An exposed β-strand edge presents backbone amides and carbonyls that a binder can bury only by replacing their hydrogen bonds to water. On this target, a FAS1-like dehydratase domain-containing protein from Bacillaceae, such an edge lies beside helices bearing a mixture of aromatic, aliphatic and polar groups, so a binder has to suit both surfaces at once. The designs here are 63-residue minibinders. All structures and binding outcomes below come from prediction, and none has been measured.

Target sequence: MELLVGLKTEEIEVTVTEEMIQTYLKAIGEISSIGEGEAPITFLMTFWQKIKIPWLQCYEGFIHGEQMFELREPICAGSSYLCSISLTKRTRKRNLEFLVHTLTISNEGKLIGKATSTLIRKIA

Starting binder sequence: MKKTKSKLVLVDPETGEVLELDVIVTEFEPNVIKIDIPESGYISHKDFLKFLQFKLIIIEEIN

Here is the predicted structure of the unmutated complex.
């Protein structure tokens, strides 16, 4: 599959449960937040693993150079989110290629948050 | 805007293996952050995704 800016995965629906949030908080050592029903901003990356990216099936040779998070509203237990990943930028600088993918989650048509990953590989 | 030298602590939820990376964090707002992984702290994208499934991230100031 050719890598074109604007490629987008199918949307999937993810329902966030209190158990999912509590498991994440315990893993990262944030026990003081247990019971609040809200996920930390880094929780956004957990949606990424649930999505198949057809044009990125082999991760060999890619370095994870940058990770950005934006959360406009809390991710809450009991809520469902529509999630997808798109290739939002592709640039070349010297002997490096930069691929920027953006995960977007929404609820009832409203943007809730984004997780943006910059992948880097060497080119000849 | 706040910029720190920090440690990113990653935990593999399946094995309990821990990775620590020296990173630069830029906090544009409390709800908008960027983590830069310098070349000296290289991690593959595959490993990044493996260690972020139920992973611990600790950000601290380092001078």
């Amino acid at each position: 599959m050719e890598l074109l800016v604007g490629l987008k995965t199918e949307e999937i629906e993810v329902t966030v449960t209190e158990e999912m949030i509590q498991t994440y908080l315990k893993a990262i050592g944030e026990i003081s937040s247990i019971g609040e029903g809200e996920a930390p901003i880094t929780f956004l990356m957990t949606f990424w693993q649930k999505i198949k990216i057809p044009w990125l099936q082999c991760y060999e040779g890619f370095i994870h150079g940058e990770q950005m998070f934006e959360l406009r509203e809390p991710i809450c237990a009991g809520s469902s989110y529509l999630c997808s990943i798109s290739l939002t930028k592709r640039t070349r600088k010297r002997n490096l290629e930069f691929l920027v993918h953006t995960l977007t989650i929404s609820n009832e048509g409203k943007l809730i948050g984004k997780a943006t990953s910059t992948l880097i590989r060497k080119i000849a | 805007m706040k910029k720190t030298k920090s440690k990113l602590v990653l935990v593999d939820p399946e094995t309990g293996e821990v990775l620590e990376l020296d990173v630069i964090v830029t906090e544009f707002e409390p709800n908008v952050i960027k983590i830069d992984i310098p070349e000296s702290g290289y991690i593959s994208h595959k490993d990044f995704l493996k260690f972020l499934q139920f992973k611990l991230i600790i950000i601290e100031e380092i001078n």

In the starting model, binder residues Asn31, Ile33, Ile35, Ile37, Ile43 and His45 pair through their backbones with the target segment running from Phe62 to Leu71. The binder's first helix and the loop after it rest Phe48, Leu49 and Leu52 against a target patch that includes Met45 and Trp48. Each step mutates the current lead, initially this design, and is compared with it.

Step 1, N31E/H45Q, is predicted to bind worse than the current lead. At binder loop position 31, glutamate keeps the backbone pairing with target Leu71 but loses the additional hydrogen bond that asparagine makes to that backbone. In the first helix, Gln45 preserves the histidine's hydrogen bonds to target Phe62 and His64 but no longer reaches Trp48. Either loss could matter, and neither mutation is kept.

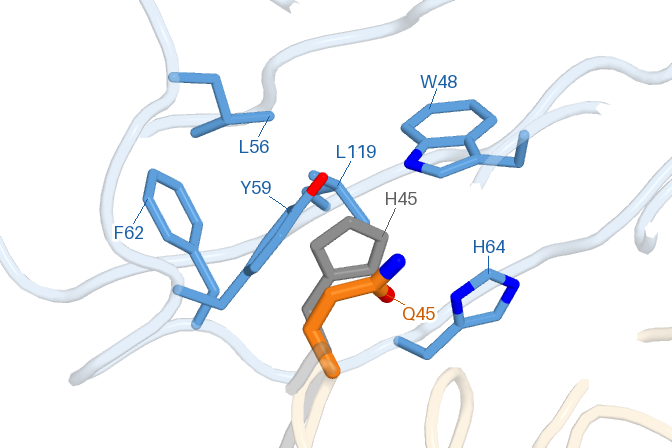
H45Q among target Trp48, Tyr59, Phe62, His64 and Leu119, with the old side chain gray, the new one orange and target residues blue. The close-ups each come from a single predicted structure, whose polar contacts are dashed; the description keeps to bonds found in a majority of the models.

In step 2, F54L, predicted affinity goes up. Phe54, on the binder's fourth strand, only grazes target Tyr24. Leucine lies against target Thr42, and backbone hydrogen bonds to Tyr24 and Thr42 appear, while binder Lys34 loses touch with target Met68. The smaller side chain probably lets the main chain settle close enough to form those bonds. This variant becomes the current lead.

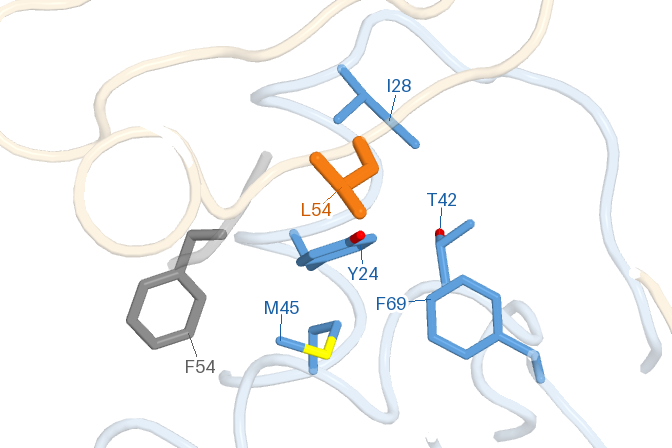
F54L, with the old binder laid onto the new pose, near target Tyr24, Ile28, Thr42, Met45 and Phe69.

The modelled interaction made by the step 3 variant, K34Q, keeps the strength of the current lead. Lys34, on the binder's third strand, rests against target Glu66. Glutamine does likewise and adds a hydrogen bond, and binder Leu54 picks up target Phe69. The new bond may simply offset the loss of a positive charge near the glutamate. The lead is unchanged.

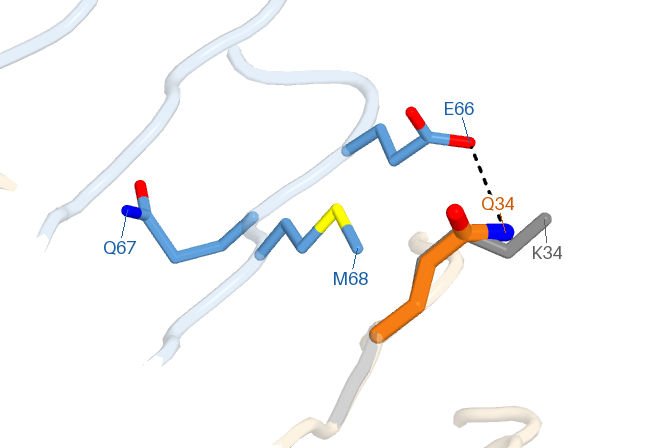
K34Q beside target Glu66, Gln67 and Met68.

With S44T/L49N in place in step 4, predicted binding is weaker than for the current lead. Serine and threonine at binder loop position 44 both merely brush target Phe62, Ile63 and His64. Helical Leu49, however, packs against target Trp48 and Tyr59 and makes a backbone hydrogen bond to Gln49, whereas asparagine hardly engages the target. Replacing a hydrocarbon with an amide beside aromatic rings is the likelier cause, although it is not tested alone. Both mutations are dropped.

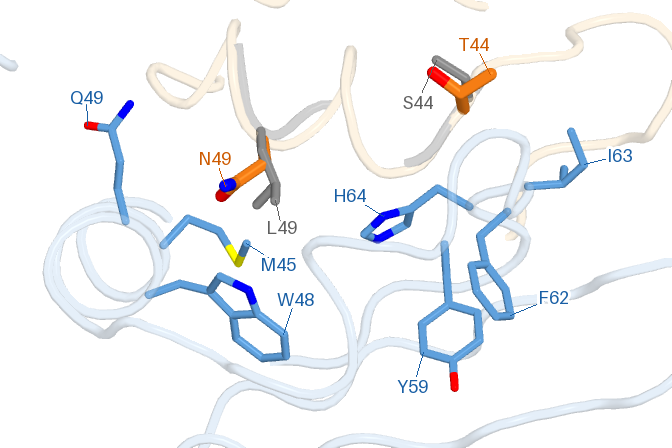
S44T/L49N, with target Trp48, Gln49, Tyr59, Phe62, Ile63 and His64.

Step 5, N31D/I35L, is also computed to bind worse than the current lead. Binder Asp31 retains the backbone pairing with target Leu71, and Leu35, on the third strand, keeps the isoleucine's pairing with Gln67 and contact with Phe69. The contacts therefore offer no explanation. The added charge or leucine's lower strand propensity might contribute, and the pair is not retained.

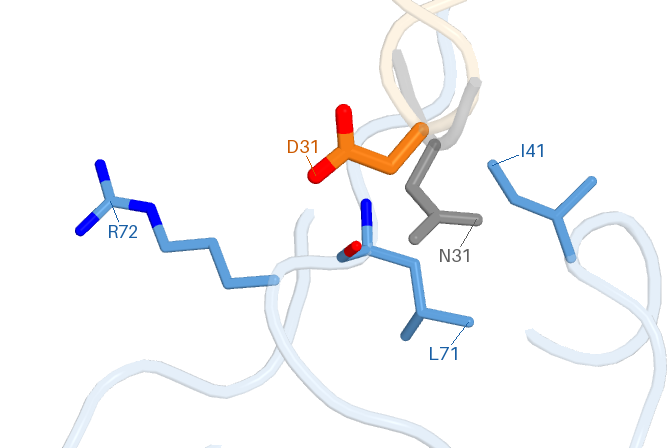
N31D near target Ile41, Leu71 and Arg72.

Predicted affinity goes down for the step 6 variant, N31G/L54K. Binder Gly31 still pairs with target Leu71. Lys54, in contrast, gives up the leucine's packing on target Thr42 and backbone hydrogen bonds to Tyr24 and Thr42, and lies against Ile28. Nearby, binder Leu52 shifts from target Met45 and Gln49 to Tyr24 and Ile28, while Ile35 loses target Phe69. This rearrangement suggests that a long, charged side chain fits poorly at position 54, though the glycine may share responsibility. The lead stands.

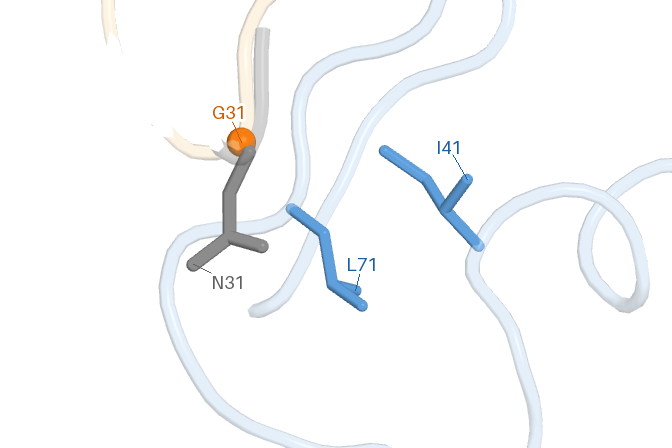
N31G next to target Ile41 and Leu71.

In step 7, D36S, the modelled interaction keeps its strength. Asp36, on the binder's third strand, sits close to the like-charged target Glu66. Serine removes that apparent repulsion but only skims Gly65 and Glu66, and the backbone hydrogen bond from binder Leu49 to target Gln49 disappears. The repulsion may be mild, or its relief may be offset. The lead keeps Asp36.

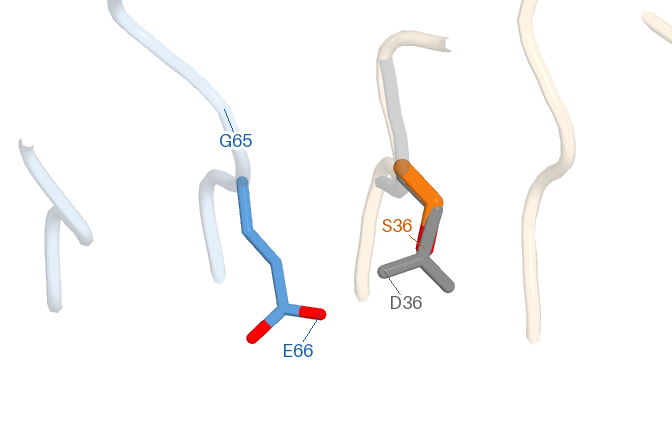
D36S alongside target Gly65 and Glu66.

With I43V/Q53F in place in step 8, binding is predicted to be stronger than for the current lead. Valine at binder loop position 43 maintains the backbone pairing with target His64. On the fourth strand, Gln53 touches target Tyr24 and Ala27; phenylalanine covers both and extends to Thr46, while neighboring Leu54 gains target Phe69. An aromatic ring plausibly buries this helical surface better than an amide does, but the mutations are not separated. Both join F54L in the new lead.

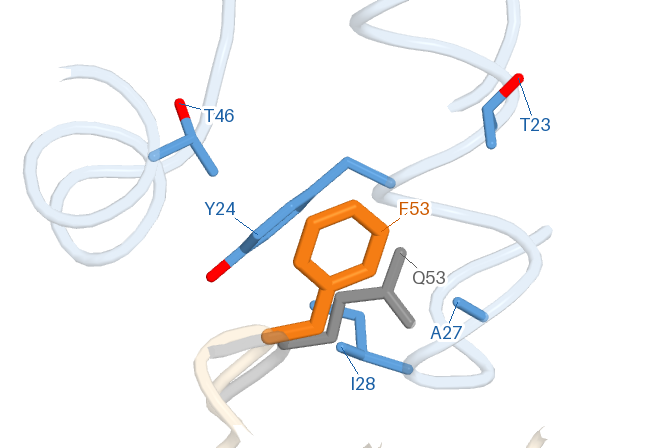
Q53F against target Thr23, Tyr24, Ala27, Ile28 and Thr46.

Step 9, K34L/Y42R, is expected to bind worse than the current lead. Binder Leu34 keeps the lysine's contact with target Glu66 and adds Met68. At binder loop position 42, arginine rests on target Ile63 as tyrosine does and also reaches Gly65, which binder Ile37 now packs against too. The only contact lost is between binder Leu52 and target Thr46, so the decline has no clear structural explanation. Neither mutation is adopted.

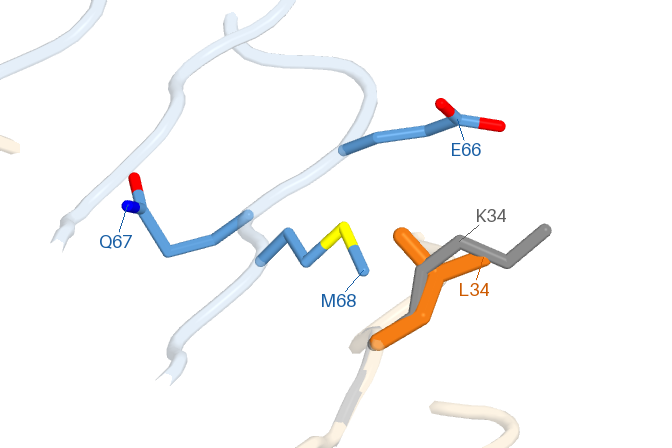
K34L with target Glu66, Gln67 and Met68.

For step 10, F28Y/L52S, predicted affinity stays the same. On the binder's second strand, Tyr28 lies on target Met68 just as phenylalanine does. In the loop after the first helix, Ser52 surrenders the leucine's packing on target Met45 and Thr46 but hydrogen-bonds to Gln49, which may compensate. The current lead remains in place.

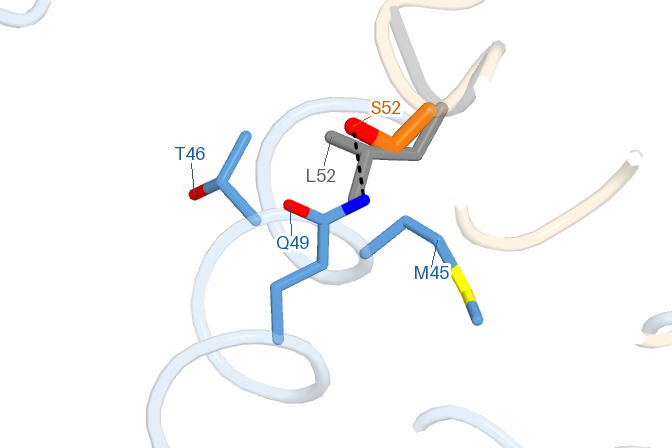
L52S facing target Met45, Thr46 and Gln49.

The computed interaction made by the step 11 variant, Y42R alone, matches the strength of the current lead. Binder Arg42 again contacts target Ile63 and Gly65, and binder Ile37 again gains Gly65. Arginine's aliphatic stem can apparently substitute for the ring here, so this mutation by itself does not account for step 9. The lead keeps Tyr42.

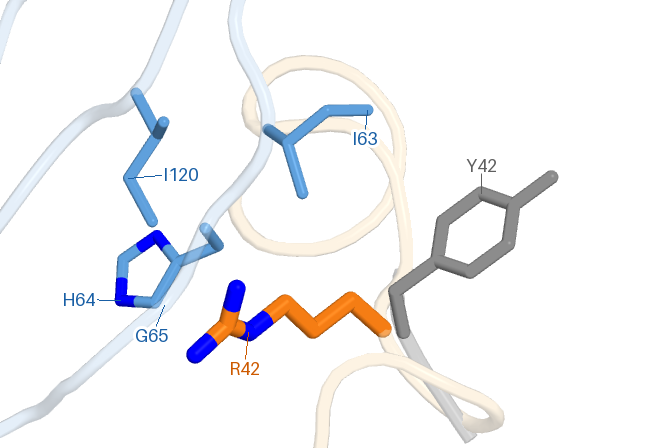
Y42R near target Ile63, His64, Gly65 and Ile120.

With only K34L in place in step 12, predicted binding is about the same as for the current lead. Binder Leu34 touches target Glu66 and Met68, and the extra nonpolar contact brings no net benefit. Lysine, glutamine and leucine are thus all accommodated. The decline in step 9 appears only when K34L and Y42R are combined, which warns against assuming that neutral mutations stay neutral together. Lys34 stays.

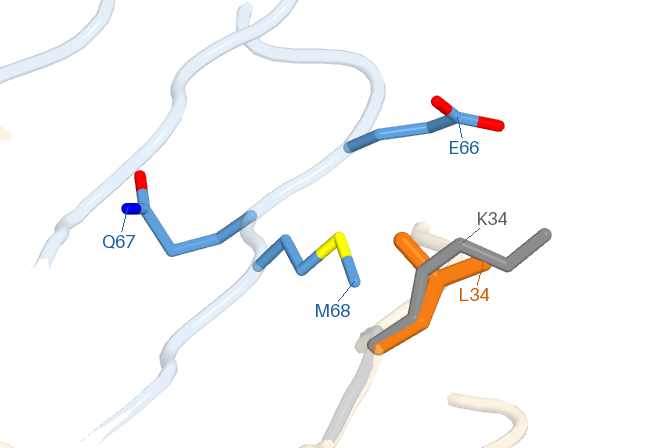
K34L beside target Glu66, Gln67 and Met68.

Step 13, N31G/I59V, is predicted to bind as well as the current lead. Binder Gly31 preserves the backbone pairing with target Leu71 but lacks the asparagine's additional hydrogen bond. Position 59, on the binder's fourth strand, makes no lasting target contact with either side chain. The extra bond seems dispensable, which points toward L54K in step 6, although that step used an earlier lead. Neither mutation is carried forward.

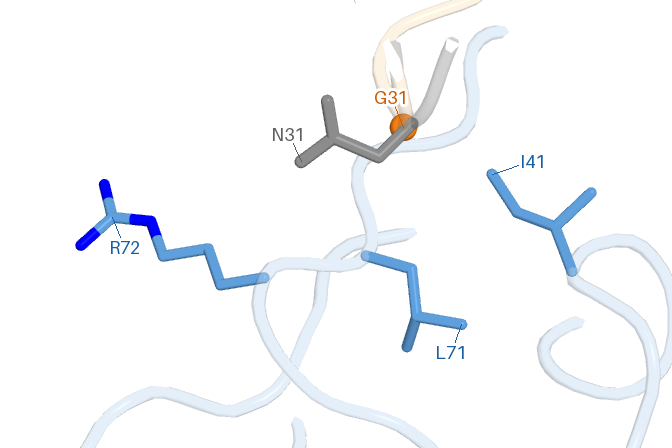
N31G near target Ile41, Leu71 and Arg72.

In step 14, F53D, predicted affinity falls. Binder Asp53 still touches target Tyr24 and Ala27, but both it and binder Leu52 lose Thr46. A short carboxylate covers less surface than the ring and is costly to desolvate, which probably explains the decline. This single mutation shows that the side chain at position 53 matters in the model, and Phe53 is kept.

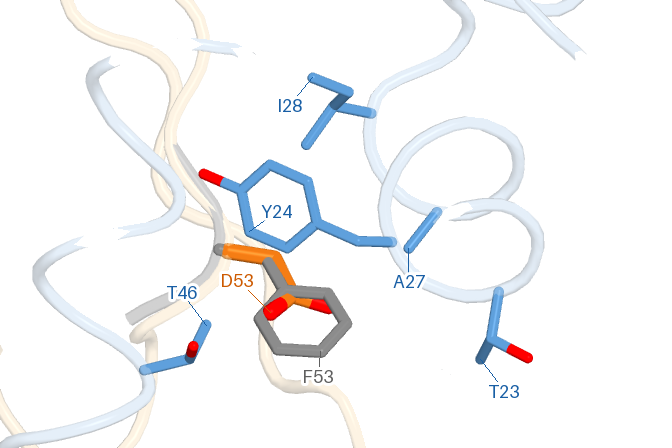
F53D among target Thr23, Tyr24, Ala27, Ile28 and Thr46.

The modelled interaction made by the step 15 variant, V32T/F48Y, is far weaker than that of the current lead. On the binder's third strand, Thr32 keeps the valine's contact with target Glu70 and adds Met68, which binder Phe28 loses. Helical Tyr48 retains the phenylalanine's packing on target Met45, His64 and Gln67 and hydrogen-bonds to Gln67, while binder Lys55 gains a hydrogen bond to the target Ile28 backbone. These contacts do not explain so large a drop. Burying a new hydroxyl at either position could be costly, and both mutations are discarded.

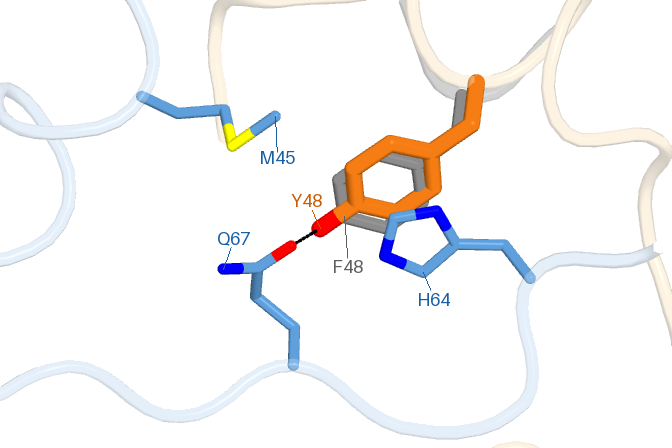
F48Y with target Met45, His64 and Gln67.

With L52S alone in step 16, predicted binding is about equal to that of the current lead. Binder Ser52 once more trades packing on target Met45 and Thr46 for a hydrogen bond to Gln49. Together with step 10, this suggests that nonpolar and polar solutions both serve here, and that F28Y is close to neutral. The lead retains Leu52.

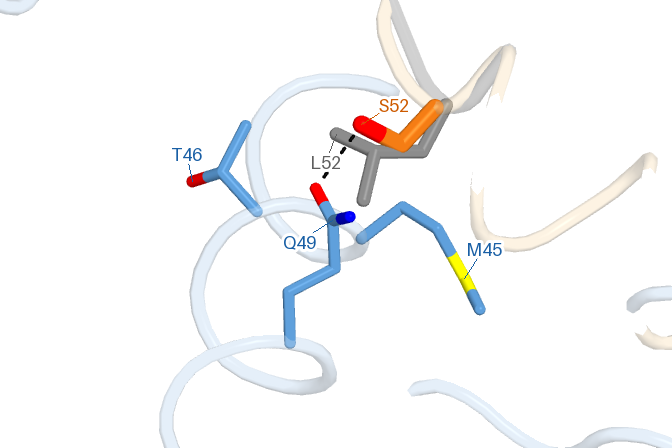
L52S next to target Met45, Thr46 and Gln49.

Step 17, I35L/F53P, is predicted to bind far worse than the current lead. Binder Leu35 keeps its backbone pairing with target Gln67 and its contact with Phe69 but no longer packs against Gln67. Binder Pro53 stays on target Tyr24 and Ala27 and exchanges Thr46 for Ile28. Its neighbors suffer too: Leu52 loses target Thr46, Leu54 loses Phe69, and Lys55 swaps a salt bridge with Glu30 for a hydrogen bond to the Ile28 backbone. Proline, constrained and lacking an amide hydrogen, probably distorts this strand, though I35L also features in the decline at step 5. Neither is kept.

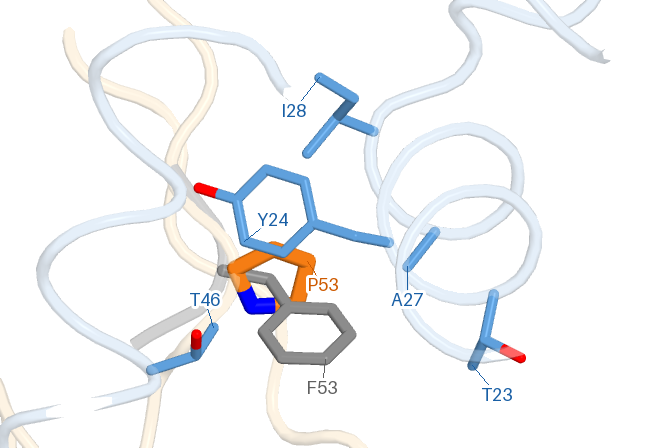
F53P against target Thr23, Tyr24, Ala27, Ile28 and Thr46.

The best design overall is the lead from step 8, carrying I43V/Q53F/F54L. It is predicted to bind far better than the starting design, and its interface is modelled with confidence.

Final binder sequence: MKKTKSKLVLVDPETGEVLELDVIVTEFEPNVIKIDIPESGYVSHKDFLKFLFLKLIIIEEIN

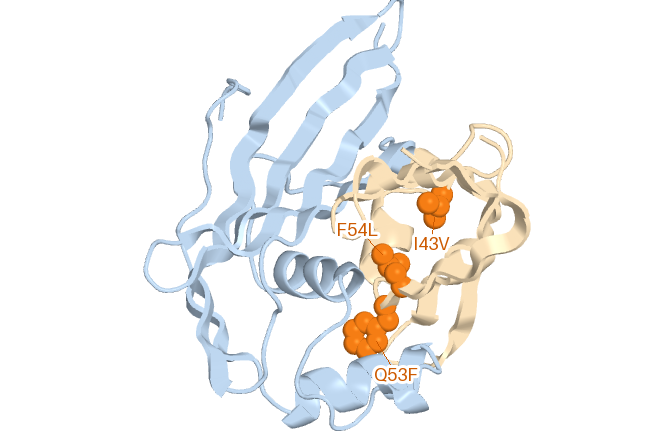
The final complex, with the target pale blue, the binder pale orange and side chains that differ from the start as orange spheres.

The predictions favor a binder that pairs its backbone with the target edge from Phe62 to Leu71, through positions 31, 33, 35, 37, 43 and 45, and covers the adjacent helices with well-fitted nonpolar groups. The clearest preferences are for a compact leucine at 54, whose backbone bonds to target Tyr24 and Thr42, and an aromatic ring at 53, spanning Tyr24, Ala27 and Thr46. On the less direct evidence of paired mutations, they also favor keeping Val32 and Ile35 along the strand, His45 near target Phe62, Phe48 against Met45 and His64, and Leu49 against Trp48.

Binder positions 28, 34, 36, 42 and 52 tolerate the alternatives tried, and 31 accepts glycine, but none of these changes brings a predicted gain. The models argue against aspartate at 53 and against combining Leu34 with Arg42. More tentatively, they disfavor proline at 53, lysine at 54, asparagine at 49, acidic residues at 31 and added hydroxyls at 32 and 48.